# Tuning a minibinder against the bS18 acetyltransferase

The target is [ribosomal protein bS18]-alanine N-acetyltransferase from Gammaproteobacteria, the enzyme that acetylates the N-terminus of ribosomal protein bS18.

Target sequence: MPDIRAMQIEDVPSVYAIEQQGYDFPWSVNLFEQAVKSTKYCAVIEEQNEILGYGILSYVVGEAELLNICIARDHQGKGLAHHLLQHLIDHATLQDNHEMYLEVRVSNAPAIALYERMGFNEIGRRKNYYPTKNGKEDAILMALPLMKDD

Starting minibinder, 94 residues: DPDIAALARRLLDELEAGRTPPEIAEALAREFGLSAEELAEWAQVFSQSFLDEARRRLERLSPSMSPRQRRQAEKILGGQALAVEKYILNQQRQ

A model of the two together, with the target as the first chain:
Amino acid sequence: MPDIRAMQIEDVPSVYAIEQQGYDFPWSVNLFEQAVKSTKYCAVIEEQNEILGYGILSYVVGEAELLNICIARDHQGKGLAHHLLQHLIDHATLQDNHEMYLEVRVSNAPAIALYERMGFNEIGRRKNYYPTKNGKEDAILMALPLMKDD
Amino acid sequence: DPDIAALARRLLDELEAGRTPPEIAEALAREFGLSAEELAEWAQVFSQSFLDEARRRLERLSPSMSPRQRRQAEKILGGQALAVEKYILNQQRQ
């Protein structure tokens, strides 16, 4: 099973390369560097010194937000997103967060299915939230209660 | 580099005025002369500075607020600021 660890500045070029595969309009290198330097939790999933994917969490007063999760194209369909997302959920829980939130494009059926399998529920929609090549697309807002086991 | 605390104070002003995340993003960019990229860079790092500024404002304006009321006010303000952060960062991913 690939290892998950905190993202370092030295990982950003590889993370950026993965970001470019997955988005028509990716974040810049500078945005990733700023995230790593921030109070956010940035993680990479790696195997044999190869970065396979990454995820970014933000926290506000007992609430966690999944900002990014992305798996390199050649490594998709292998359960890596589930493994990485479970790690992020566990981390948020250990940091005493009570819920995790995310937004997902209404058109992203595979991601929605993953989030539903992991226990996320739709709690709302935001109109024209995501840019597209031809305009904007709605987002589904989803939430997962975070509860520590006794 | 923009003054993170000044941006946080302005964000608080805009939230109190009932502005929406798109309106706030536009106002911050205009007032501080920020490109879209610069605003997103600020959004990556602002949340702790914002909470610090929010706490100072609550202490100054509502000194008799109970610890429970203060925590709830901070949670509401934090959530509103996070919505602005998410909007700004998601605009960079087109």

The site spans several kinds of surface. The target's strands place hydrophobic V60 and L67 among acidic E63, E65 and E103. An aromatic loop carries Y23, F25 and W27, a helix presents L31, Q34 and A35, and other loops supply K40 and Y129. The binder engages these through helices 3 and 4 and its short C-terminal tail.

Every structure and effect described here comes from computation, not measurement. Mutations are always in the binder, and each step builds on the best design so far.

## Step 1. E41D/L82E/K86Y/Q94R

E41D/L82E/K86Y/Q94R underperforms the start by a wide margin in silico and is dropped. The variant has no reliable placement, so we have only the old contacts to go on. Binder L82 lies against target S58, V60 and E65, and binder K86 forms salt bridges with target E65 and E103. Adding a carboxylate and removing a positive charge beside this acidic surface is probably unfavorable, though no single mutation can be blamed.

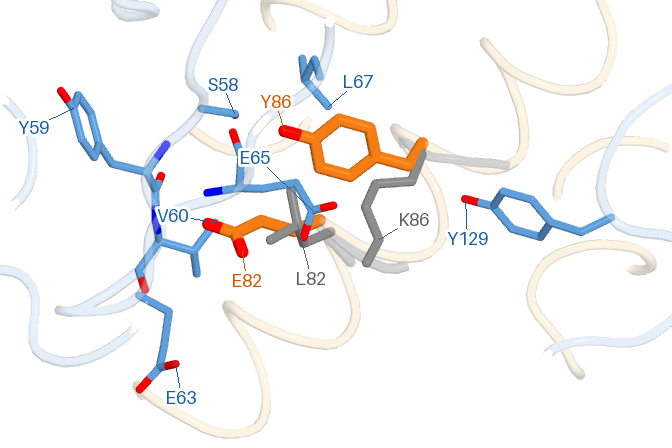
K86Y and L82E overlaid on the earlier pose, with old side chains gray, new ones orange, and target residues, including V60, E65 and L67, blue. Throughout, dashed lines are the polar contacts of just the one model drawn; the text follows the consensus of the predictions, so the two can differ.

## Step 2. E85W/R93L/Q94L

E85W/R93L/Q94L is predicted to be very damaging, so the start stands. Again the binding mode is uncertain. Originally, binder E85 pairs with target K40, while binder R93 pairs with target E19 and rests against Y23, W27 and N68. Hydrophobic replacements cannot make those salt bridges, which may explain the loss.

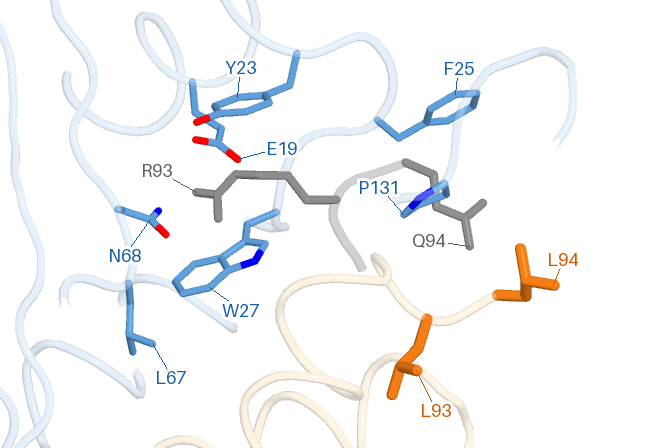
R93L and Q94L overlaid on the earlier pose, near target E19, Y23, F25 and W27.

## Step 3. Q44L

Q44L outperforms the start in silico and is carried forward. This helix 3 glutamine hydrogen-bonds to target K40 and the L31 backbone. Leucine gives up those side-chain bonds, keeps the backbone bond to target K40, and extends the packing from Q34 and A35 to L31 and K40. Binder L89 also gains contact with target L67. The patch around position 44 seems to reward a compact nonpolar side chain over a polar one.

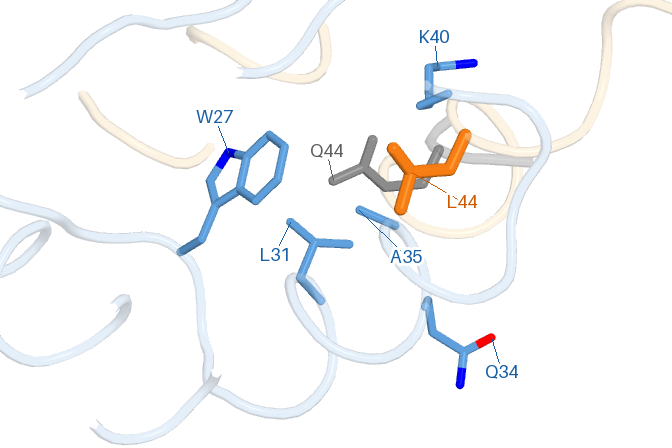
Q44L among target W27, L31, Q34, A35 and K40.

## Step 4. L89I

With L89I, predicted binding is weaker, and leucine stays. Binder L89 touches target W27 and L67 and makes a backbone hydrogen bond to W27. Isoleucine retains only the packing against W27. Branching closer to the backbone probably fits this spot less well, despite the similar hydrophobicity.

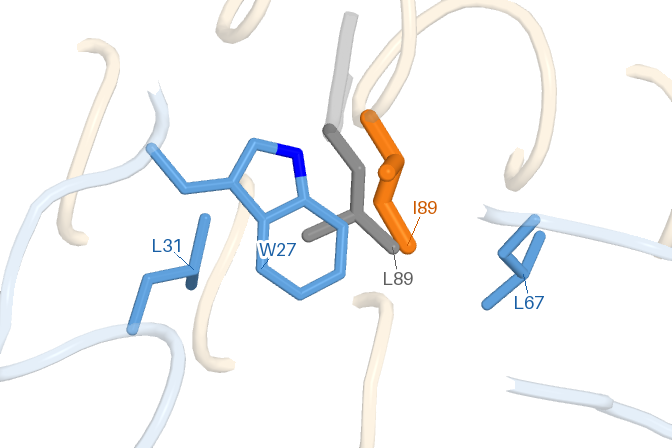
L89I beside target W27, L31 and L67.

## Step 5. E37F/A83Q/Y87F

E37F/A83Q/Y87F is predicted to be very harmful and is discarded. Binder position 37 trades a hydrogen bond to target S28 for packing against N30, position 87 loses its contact with target Y129, and position 83 still only grazes target R126. Backbone bonds from binder L89 and R93 to the target's aromatic loop also disappear. The cost may be spread across several of these losses.

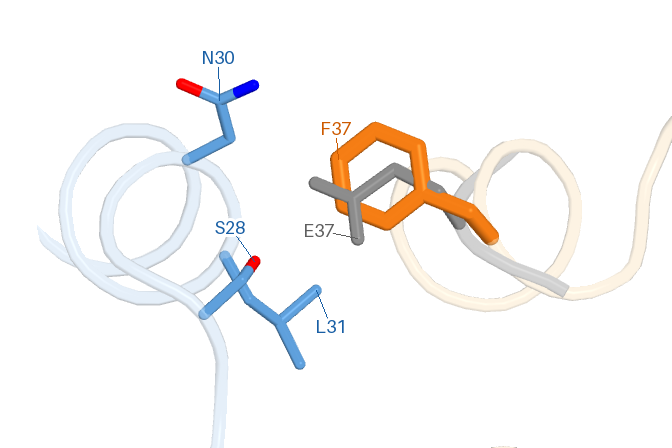
E37F with target S28, N30 and L31.

## Step 6. K75R/N90D

K75R/N90D is predicted to be advantageous, and both mutations join Q44L. Arginine preserves the lysine's salt bridge with target E63 and also reaches H98. Binder N90 only brushes target Y129 and Y130 in the preceding design, whereas aspartate packs against Y129 and hydrogen-bonds to it. Either the broader guanidinium group or the charged hydrogen-bond acceptor could contribute.

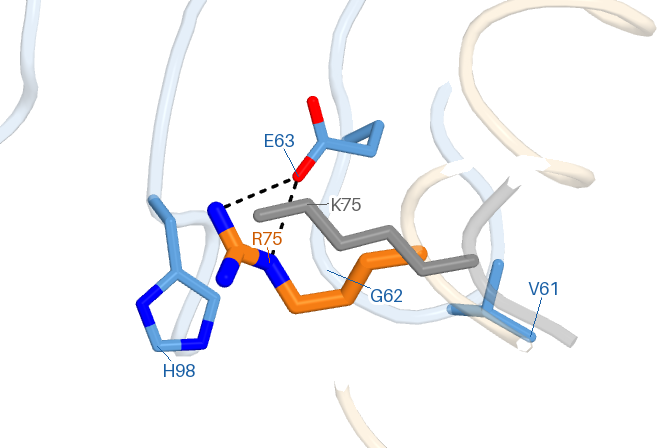
K75R near target V61, E63 and H98.

## Step 7. L82A/Y87F

L82A/Y87F underperforms the best design so far in silico and is not kept. Binder L82 covers target S58, Y59, V60, E63, A64 and E65, while alanine reaches only V60. At position 87, phenylalanine retains the tyrosine's packing and backbone bond with target Y129. Lost bulk at 82 is therefore the likelier cause, although the pair does not isolate it.

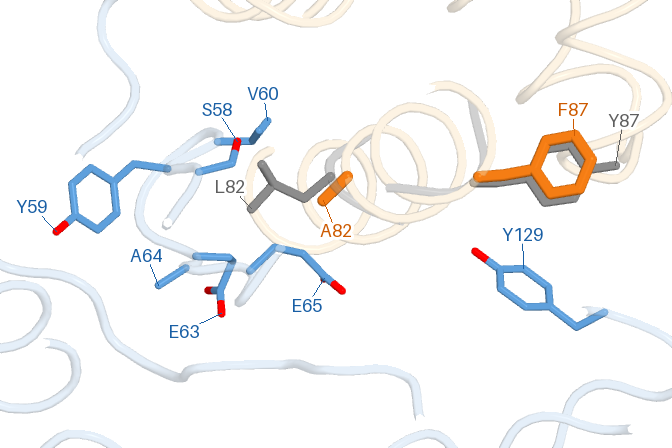
L82A and Y87F with target residues including S58, V60, E65 and Y129.

## Step 8. P21D

P21D is predicted to be harmful, so proline remains. This helix 2 residue lies at the edge of the interface, just touching target R126. An aspartate might be expected to pair with that arginine, but it makes no lasting contact. Meanwhile, binder Q94 loses its backbone bonds to target D24 and F25, a distant change that the local contacts do not explain.

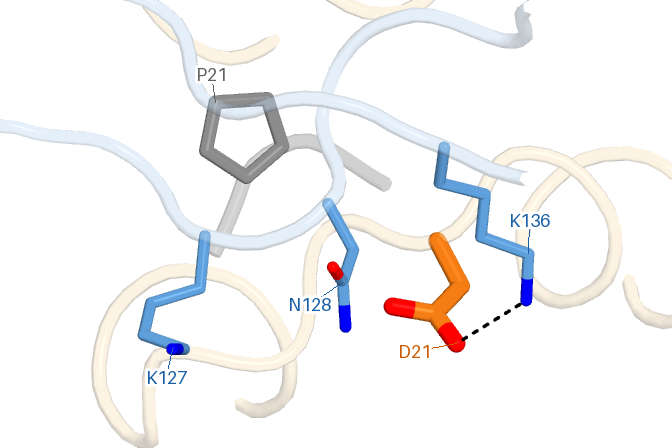
P21D near target K127, N128 and K136, with the old binder overlaid on the new pose.

## Step 9. Q48E

Q48E is predicted to be tolerated, with essentially no change, and is not adopted. Neither glutamine nor glutamate at this helix 3 position contacts the target consistently, which is probably why the added charge matters so little.

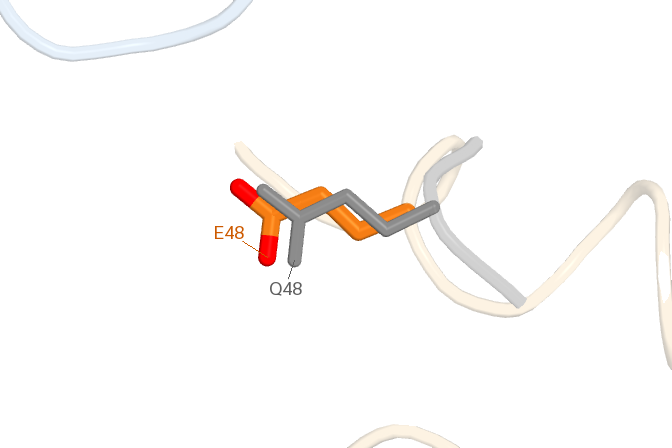
Q48E, with no target residue close enough to draw.

## Step 10. A43E/L44Y/L82V/A83Y

Predicted binding is far weaker for A43E/L44Y/L82V/A83Y, which is set aside. No dependable complex emerges. Binder A43 and A83 make only glancing contacts, but L44 fits against the target helix and L82 against its strands. Tyrosine may be too large at 44 and valine too short at 82, and enlarging the alanines could add crowding.

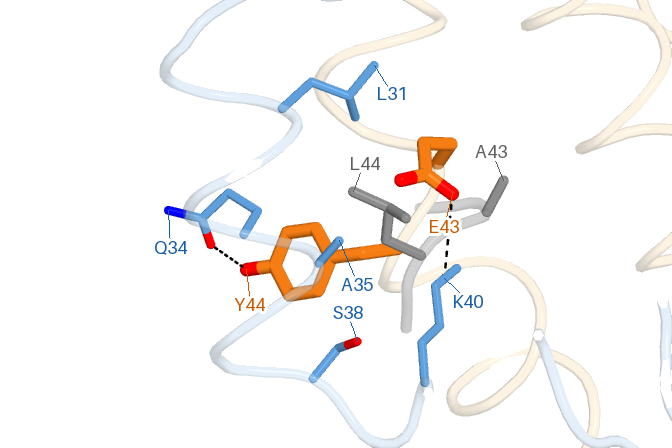
L44Y and A43E beside target L31, Q34, A35, S38 and K40.

## Step 11. A83V

A83V underperforms in silico, leaving alanine in place. Alanine skims target E65 and R126, and valine adds only a marginal approach to E103. These contacts do not account for the result. Valine's lower helix propensity or greater bulk might disturb helix 4.

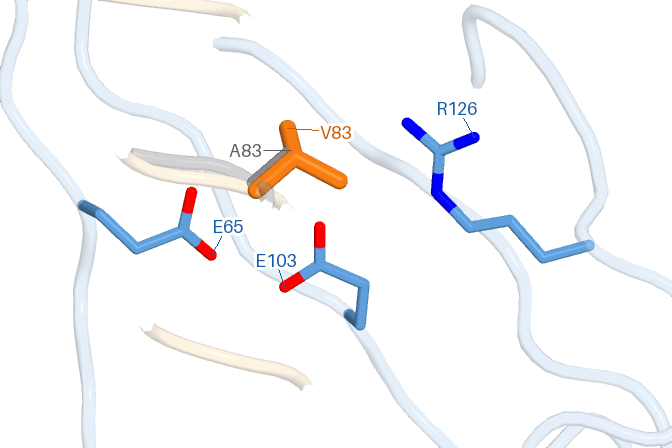
A83V near target E65, E103 and R126.

## Step 12. P21L/V45H/Q72E

P21L/V45H/Q72E is predicted to be helpful and becomes the best design so far. Binder L21 packs against target R126, which proline scarcely reaches. Where V45 has no stable contact, histidine hydrogen-bonds to target Q34 and rests on S38. Position 72 stays out of contact with either side chain. The gain plausibly comes from widening the interface at 21 and 45, and perhaps from a new hydrogen bond between binder S47 and target K40.

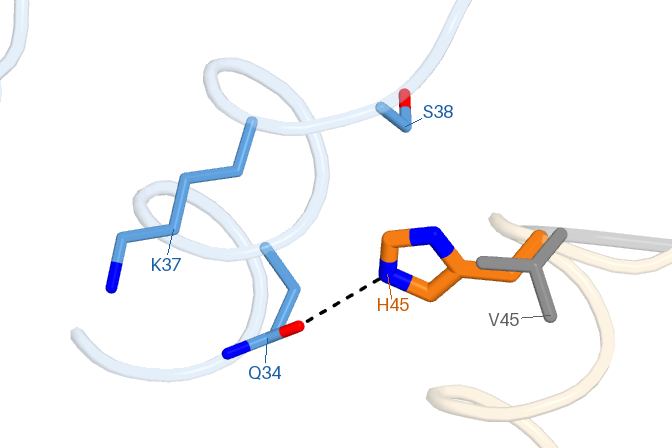
V45H with target Q34, K37 and S38.

## Step 13. K86Y

On its own, K86Y is predicted to be severely damaging, and lysine is retained. Tyrosine keeps the packing against target E65 and L67, adds E103 and Y129, and hydrogen-bonds to Y130. However, the salt bridge with target E103 is gone, as are hydrogen bonds made by binder S47 and Y87. Extra packing apparently cannot replace a positive charge among these glutamates, which may also account for part of step 1.

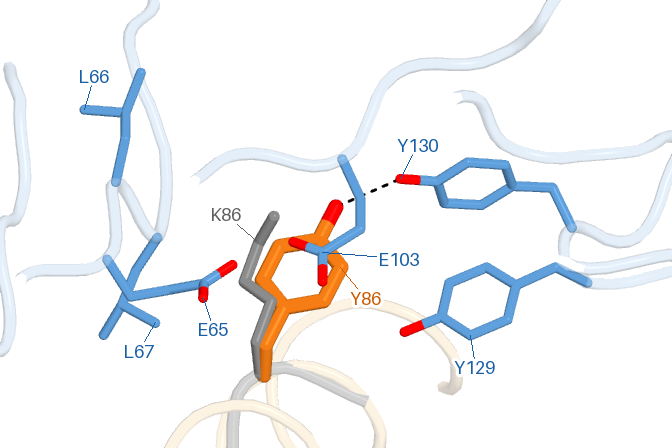
K86Y among target E65, L67, E103, Y129 and Y130.

## Step 14. K86F/Q94N

K86F/Q94N greatly underperforms in silico and goes no further. The variant cannot be placed with confidence. Phenylalanine again removes the charge that pairs with target E103. Asparagine shortens binder Q94, which lies against target F25 and T132 and hydrogen-bonds to the T132 backbone. Step 13 makes the lysine's loss the main suspect, without clearing Q94N.

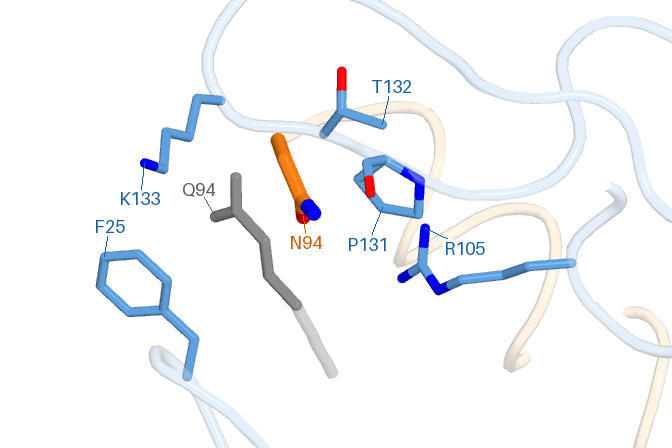
Q94N overlaid on the earlier pose, near target F25, P131 and T132.

## Step 15. D90N

The reversion D90N makes predicted binding much weaker, so aspartate stays. Asparagine keeps the hydrogen bond to target Y129 and the contact with Y130, but no longer packs against Y129. That modest change hardly explains so large an effect, especially as a like-charge approach to target E103 is also removed. Aspartate may accept a better hydrogen bond or help position binder K86, one turn away. The result suggests that N90D contributes to the gain in step 6.

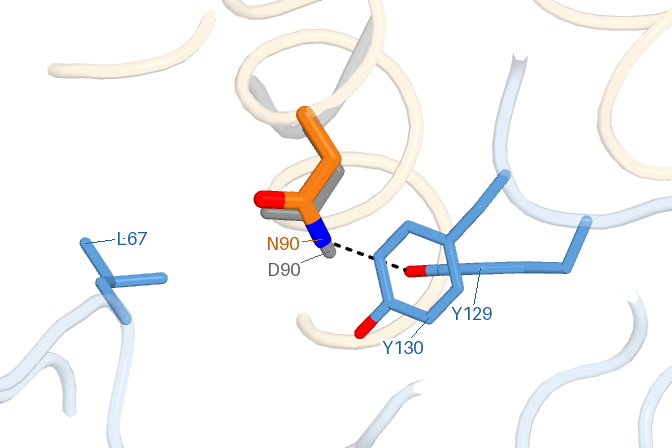
D90N beside target L67, Y129 and Y130.

## Step 16. E74D/L82F/L89M/Q94R

E74D/L82F/L89M/Q94R is predicted to be highly harmful and is dropped. Binder position 74 remains peripheral, and F82 touches the same target residues as leucine. M89 loses target L67, as isoleucine does in step 4. R94 keeps the tail's backbone bonds to target D24 and F25 but exchanges T132 for P131. These losses, or strain from a rigid ring at 82, could each play a part.

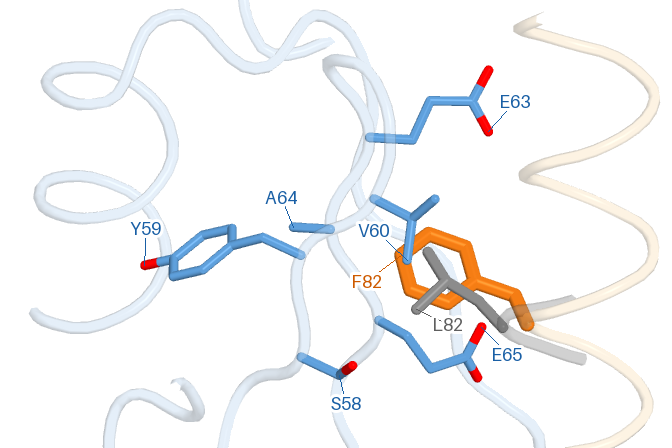
L82F against target S58, Y59, V60, E63, A64 and E65.

## Step 17. E26A/E41A/W42K/L51I

Predicted binding is stronger with E26A/E41A/W42K/L51I, and the set is kept. Binder L51 contacts target V61, while isoleucine covers V60 as well, a sensible match of aliphatic surfaces. Positions 26 and 42 have no persistent target contact before or after, and 41 stays at the fringe. L51I offers the most visible explanation, but effects on the binder's own fold or charge are also possible.

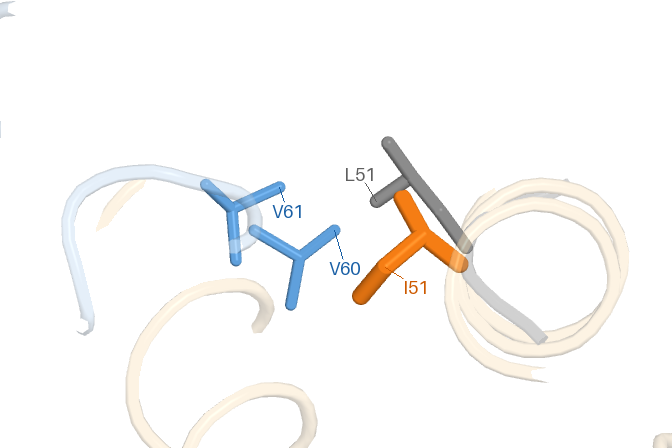
L51I beside target V60 and V61.

## The resulting design

The best design overall is that of step 17, which far outperforms the start in silico and has a confidently predicted interface. It carries P21L/E26A/E41A/W42K/Q44L/V45H/L51I/Q72E/K75R/N90D.

Final sequence: DPDIAALARRLLDELEAGRTLPEIAAALAREFGLSAEELAAKALHFSQSFIDEARRRLERLSPSMSPRQRREAERILGGQALAVEKYILDQQRQ

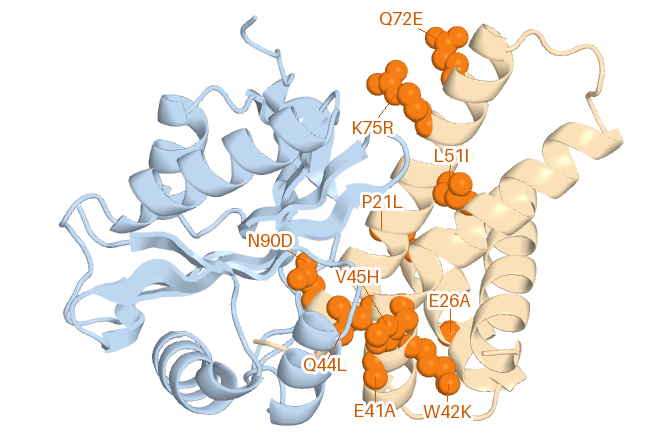
The final complex, with the target pale blue, the binder pale orange, and side chains that differ from the start as orange spheres.

## What this target wants from a binder

The predictions favor a helix 4 that combines specific charges with well-fitted leucines. The clearest preferences are lysine at 86, facing target E65 and E103, and aspartate at 90, against target Y129. Leucine suits 89, between target W27 and L67, and alanine suits 83. On helix 3, leucine at 44 is favored against target L31, Q34 and A35. Each of these is supported by a single mutation.

Combined mutations give more tentative support to leucine at 82 across the target's strands, isoleucine at 51 on target V60 and V61, and leucine at 21, histidine at 45 and arginine at 75 around the rim. They also favor keeping the salt bridges from binder E85 and R93 to target K40 and E19, and binder Q94 along the aromatic loop.

The changes to avoid, according to the predictions, are aromatics at 86, asparagine at 90, isoleucine at 89, aspartate at 21, larger residues at 83, and probably any change of size or charge at 82.